User: The target is an HNH endonuclease from Cytophagales, possibly a single domain: MPIDLKLYHPKWSLISRLVRYRRAGNKCEWCGAPNGQVVARGTGRDAGTYMLSGGQVFDATNGKALGRRDNYVARAHVKIILTVAHLDQDPGHNRFHNLAALCQRCHLNYDRWDNYRRRFHKGQFSLAL

The starting binder is a nanobody: QVQLVESGGGLVRPGGSLRLSCAASGSTAGINVMGWYRQAPGKQRELVARISGVGSIVYADSVKGRFTISRDNAKNAVYLQMNSLKPEDTAVYYCNALSLGPNFSPYWGQGTQVTVSS

Predicted structure:
Amino acid sequence: MPIDLKLYHPKWSLISRLVRYRRAGNKCEWCGAPNGQVVARGTGRDAGTYMLSGGQVFDATNGKALGRRDNYVARAHVKIILTVAHLDQDPGHNRFHNLAALCQRCHLNYDRWDNYRRRFHKGQFSLAL
Amino acid sequence: QVQLVESGGGLVRPGGSLRLSCAASGSTAGINVMGWYRQAPGKQRELVARISGVGSIVYADSVKGRFTISRDNAKNAVYLQMNSLKPEDTAVYYCNALSLGPNFSPYWGQGTQVTVSS
Repeated sequence: MPIDLKLYHPKWSLISRLVRYRRAGNKCEWCGAPNGQVVARGTGRDAGTYMLSGGQVFDATNGKALGRRDNYVARAHVKIILTVAHLDQDPGHNRFHNLAALCQRCHLNYDRWDNYRRRFHKGQFSLAL
Repeated sequence: QVQLVESGGGLVRPGGSLRLSCAASGSTAGINVMGWYRQAPGKQRELVARISGVGSIVYADSVKGRFTISRDNAKNAVYLQMNSLKPEDTAVYYCNALSLGPNFSPYWGQGTQVTVSS
């Protein structure tokens, strides 16, 4: 879906670049997946992990290094693209502490929870991560 | 379920230091982001600091340079070293943990009082 830029800070592209490249060091701030690289997403015995092209495996939930695994069972190979999430879901709240640079998996998981919360548990609470 | 237990709050003079600790117990395997929020009387709860499982750290502007967050991933514990404390830092400090699996779930501690006063 196209982003409605009228809802975002006039310098959003600069803010987004500062968060992704400077603060996040070009890696997902939650799981460590490296922006711009193709990684394998595991399935079967390797479910819940990702593997870099060099063969190092990481936990996709917490970013813990898991060493190398022989015969990694990949579900898919995906290019990591960092996007910046507003942790209170308000595009006008652009203080750096309200922003997180996340890979597609971490961003989608956060968005699924927030969408579920908004539809079924209005008023439960907002999380500024 | 995850239980968070804070400790280390208290009364301190301006310029003093305190160290807050928070330990997570229960179903901790999915915990990623841990952090500290605070709430002063009559104000909204605000972020103080957070640290992700990969060590990505964010501070509120009002505490940057004075507070240091750290964590021990093996113990699922997070710490807040608070130096150069000011009366404006007076608040209840809450530990927060964000579990990312198997389900996304935020957890909160019950809070510990920090009072900075002459």

How does it sit?

Expert: All three binder CDRs gather around target W30, using N32, V33, S52, V54, L100 and F104, numbered sequentially rather than by an antibody scheme. CDR2 also meets target R23, E29 and H97, while CDR3 covers W113 and the target's C-terminal tail. Every structure and binding effect here is computed, not measured.

User: Should V54→T + S56→F + V58→N bind worse than the start?

Expert: Yes, it is predicted to bind far worse. In the start, binder V54 rests on target W30, C31 and G63, V58 on R23 and H97, and S56 hydrogen-bonds to E29. The variant has no reliable placement. Making both valines polar may spoil their packing, or the new ring may crowd it.

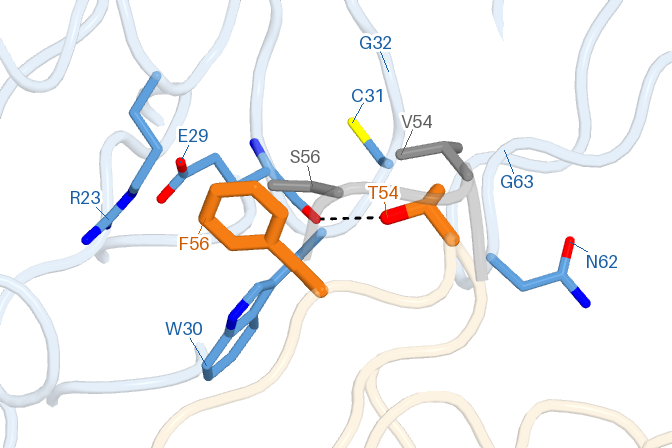
V54→T + S56→F near target E29, W30 and C31, with old side chains gray, new ones orange and target residues blue. These views use one predicted model apiece and draw its polar contacts as dashes; a bond that most other predictions lack is treated as absent in the text.

User: What does V33→Y + S56→Y + F104→D do to binding?

Expert: It greatly weakens predicted binding, leaving no trustworthy pose. Binder V33 originally touches target W30, and F104 lies against W30, Y110 and W113. Aspartate plausibly suits that aromatic patch poorly, though either tyrosine could contribute.

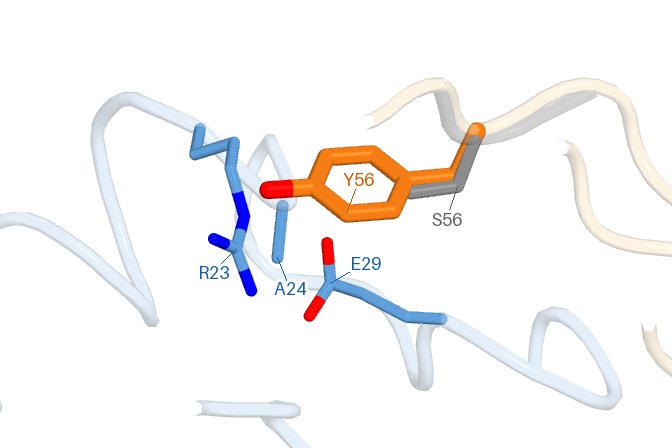
S56→Y laid onto the earlier pose, beside target R23, A24 and E29.

User: What happens to affinity with G53→S + L98→F?

Expert: Predicted affinity holds steady, so the start remains the incumbent. Binder S53 adds a hydrogen bond to target N62's backbone, and F98 trades target L129 for W113. Binder F104 loses W30 and Y110, perhaps cancelling any gain.

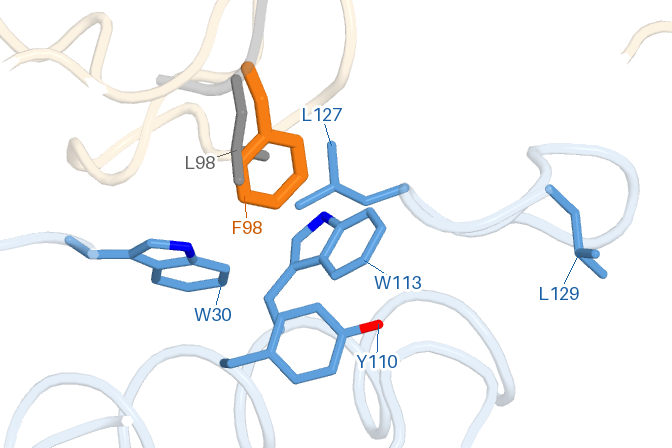
L98→F among target W113, L127 and L129.

User: Tell me if V33→I + S56→I compromises binding.

Expert: It doesn't; predicted binding strengthens, and this becomes the incumbent. Binder I33 stays on target W30. I56 gives up the hydrogen bond to target E29 but packs against R23, A24 and E29, and binder V54 also reaches E29. Broader nonpolar contact may explain the gain, though neither change is tested alone.

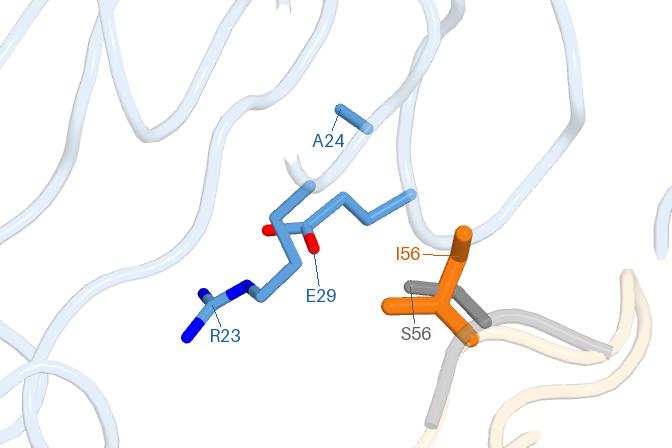
S56→I beside target R23, A24 and E29.

User: Should N32→F + S52→K + Y59→H bind worse than the incumbent?

Expert: Yes, far worse in the prediction, with no dependable pose. In the incumbent, binder N32 hydrogen-bonds to the target backbone at W30 and T61, and S52 at E29, while Y59 only grazes target H97. Bulkier residues at 32 and 52 probably cannot reproduce those close bonds.

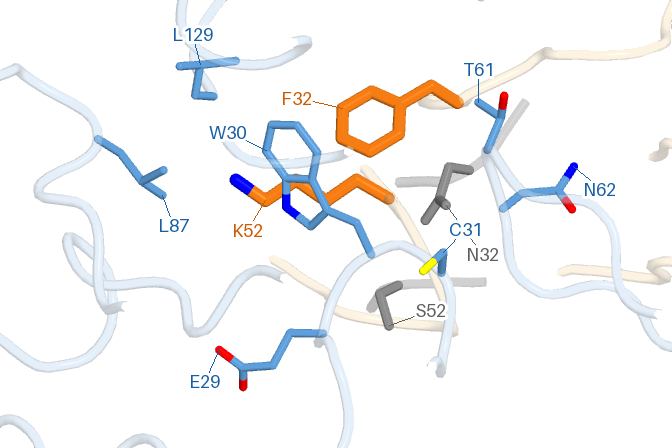
N32→F + S52→K near target E29, W30 and T61.

User: What does L100→M + P106→Q do?

Expert: Nothing notable to predicted binding, so neither is kept. Binder M100 retains target W30 and adds a backbone hydrogen bond to T61. Q106 exchanges proline's packing on target F125 for a bond to its backbone and contact with W113. These added contacts bring no evident benefit.

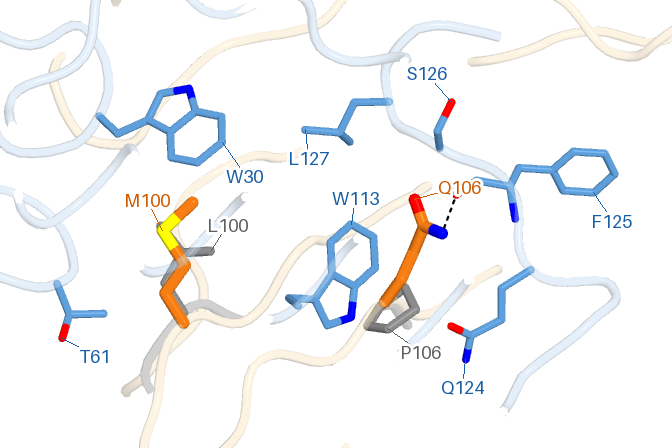
L100→M + P106→Q with target W30, T61, W113 and F125.

User: What happens to affinity with R50→Y + V58→I + N96→D?

Expert: Predicted affinity falls sharply, and the binder's placement becomes uncertain. Beforehand, binder R50 bonds to target H97's backbone, V58 touches R23 and H97, and N96 touches F125. Losing arginine's bond or putting a charge beside F125 could each be costly.

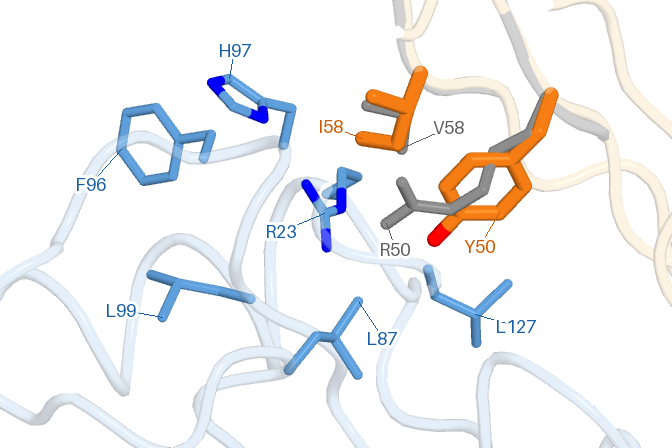
R50→Y + V58→I laid onto the earlier pose, near target R23 and H97.

User: Tell me if L100→M + P102→R compromises binding.

Expert: No, it should strengthen it, and both changes carry forward. Binder M100 covers target W30 as leucine does, and N32 gains contact with target N62. Neither proline nor arginine at 102 holds a steady contact, so the interface explains little of the gain.

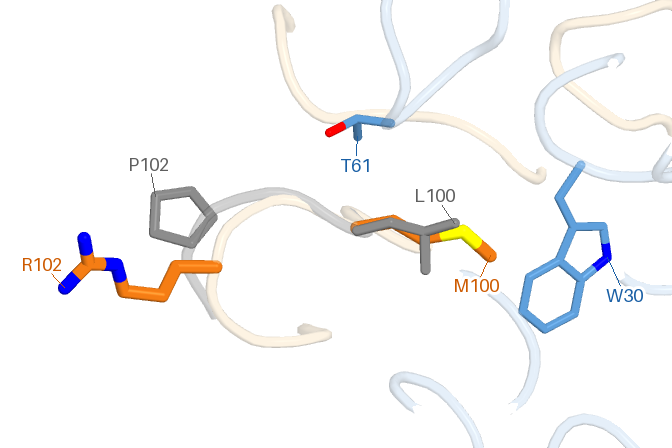
L100→M + P102→R with target W30 and T61.

User: Should G30→S + P106→E bind worse than the incumbent?

Expert: Yes, it is expected to bind far worse. Binder position 30 skims target T61 either way. E106 only brushes target F125, S126 and L127, where proline rests on F125. Binder Y37 and N96 also lose F125, and F104 loses W30. A carboxylate without a partner may unsettle this region.

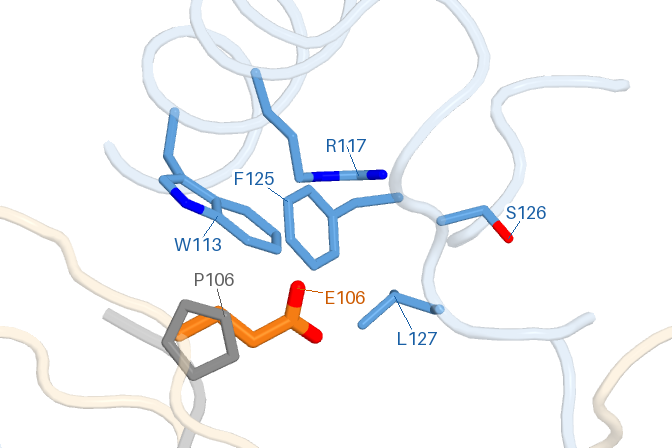
P106→E near target F125, S126 and L127.

User: What does S52→G + F104→L do to binding?

Expert: It severely weakens modelled binding, and no convincing pose emerges. Glycine removes the hydroxyl that bonds to target E29's backbone. Leucine replaces a ring lying against target W30, N109, Y110 and W113. Either loss could matter.

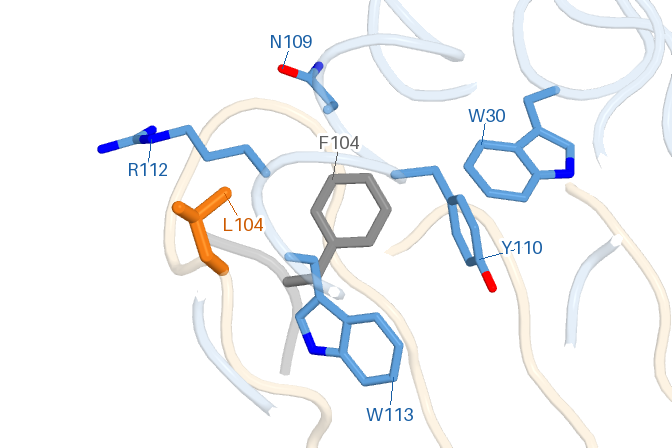
F104→L among target W30, N109, Y110 and W113.

User: What happens to affinity with R50→Y + I56→L?

Expert: Computed affinity falls steeply. Binder L56 still touches target E29, but Y50 lies on target L87 instead of bonding to H97's backbone. The binder shifts, and its L47 loses H97 too, suggesting that arginine helps anchor this edge.

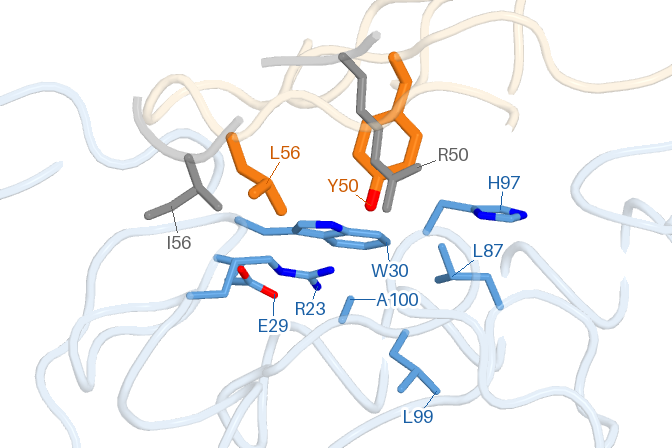
R50→Y + I56→L near target E29, L87 and H97.

User: Tell me if I33→V + G53→P + Y59→F compromises binding.

Expert: Yes, predicted binding is weaker. Binder V33 keeps target W30, and F59 loses a marginal contact with H97. P53 settles against target N62, while binder A29 and N32 lose their contacts there. Proline may disturb how CDR1 meets that loop.

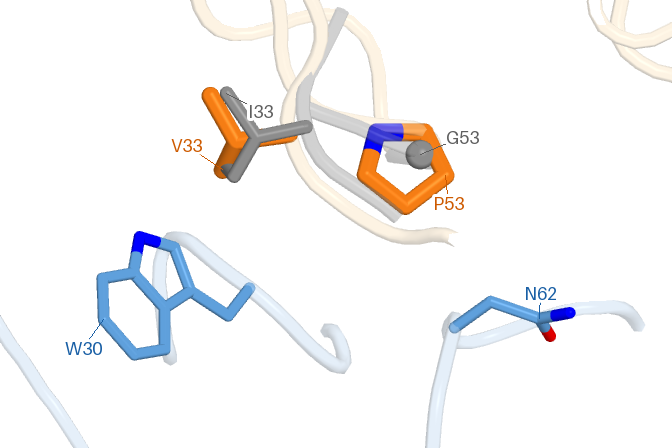
I33→V + G53→P beside target W30 and N62.

User: Should N32→Q + S52→R + F104→I bind worse?

Expert: Yes, far worse by prediction, without a credible pose. Longer side chains at binder 32 and 52 may overshoot the target backbone at W30, T61 and E29, and isoleucine lacks the flat face that F104 offers target Y110 and W113.

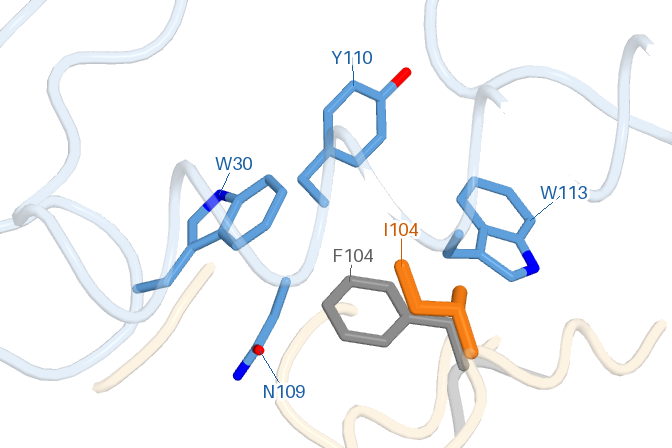
F104→I laid onto the earlier pose, among target W30, Y110 and W113.

User: What does F104→P + P106→L do?

Expert: It weakens predicted binding greatly. Binder P104 touches target R112 and W113, giving up W30, N109 and Y110, while L106 moves from target F125 to W113. Binder N32 also loses its bond to W30. Binder L98 and M100 gain contacts, but apparently cannot compensate.

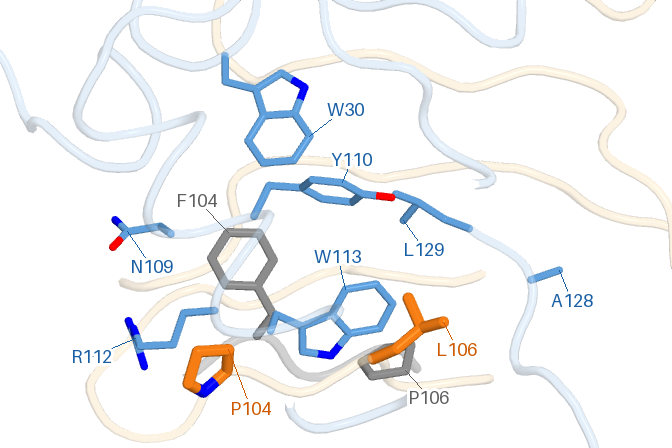
F104→P + P106→L near target W30, R112 and W113.

User: What happens to affinity with N103→G + F104→Y + P106→E?

Expert: Predicted affinity rises, making this the incumbent. Binder Y104 keeps target N109, Y110 and W113 and reaches F125, losing W30 and a backbone bond to W113. E106 now forms a salt bridge with target R117 and hydrogen-bonds to S126, while still touching F125. Binder position 103, previously free, just grazes W113. Since P106→E also appears in a much weaker variant, glycine or tyrosine may help the glutamate find its partners.

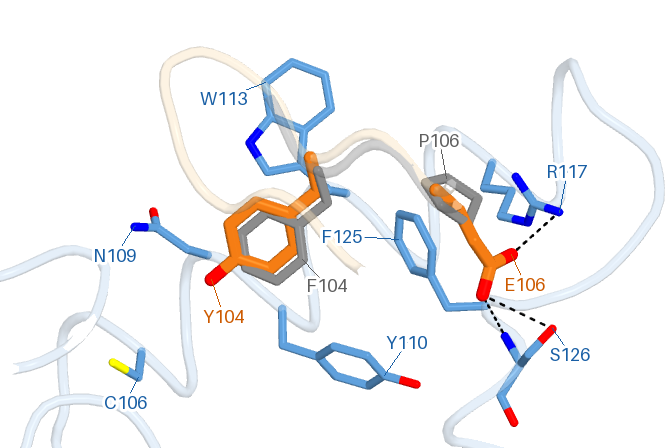
F104→Y + P106→E with target Y110, W113, R117, F125 and S126.

User: Tell me if R50→P + S52→D + I56→V compromises binding.

Expert: Yes, predicted binding suffers badly, with no settled pose. Proline cannot donate arginine's hydrogen bond to target H97, aspartate brings negative charge near target E29, and valine offers less surface to R23 and E29. Their separate effects are unknown.

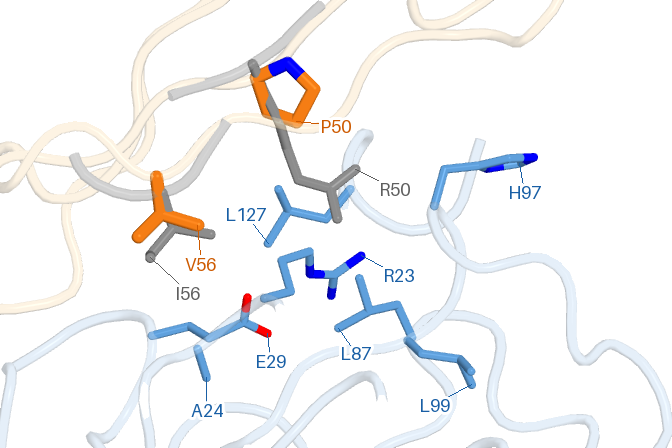
R50→P + I56→V laid onto the earlier pose, near target R23, E29 and H97.

User: Which design comes out best?

Expert: The one carrying V33→I + S56→I + L100→M + P102→R + N103→G + F104→Y + P106→E, predicted to bind far better than the start, with a confidently modelled interface: QVQLVESGGGLVRPGGSLRLSCAASGSTAGINIMGWYRQAPGKQRELVARISGVGIIVYADSVKGRFTISRDNAKNAVYLQMNSLKPEDTAVYYCNALSMGRGYSEYWGQGTQVTVSS

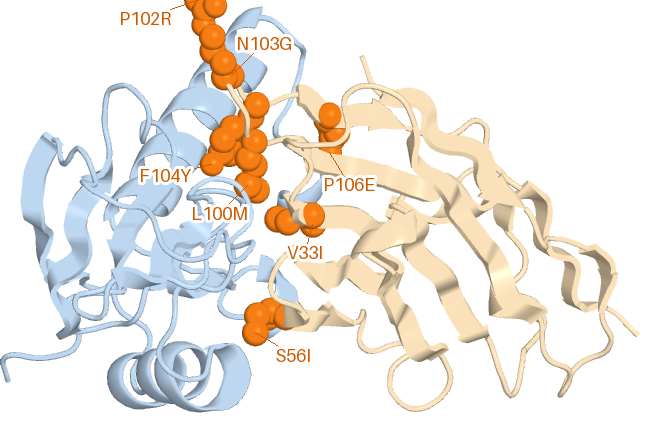
The final complex, with the target pale blue, the binder pale orange and changed side chains as orange spheres.

User: What does this target want from a binder?

Expert: The predictions favor nonpolar side chains around target W30, supplied by binder I33, V54 and M100, and along target R23, supplied by I56 and V58. They favor keeping binder N32, R50 and S52, which hydrogen-bond to the target backbone. In CDR3, they favor an aromatic ring at 104 against target Y110 and W113, and glutamate at 106 when it can reach target R117 and S126, as it does alongside binder G103 and Y104.

They disfavor replacing those backbone-bonding residues, removing the ring at 104, putting a ring at 56, or making 54 and 58 polar. Every variant combines changes, so these preferences for individual positions remain inferences.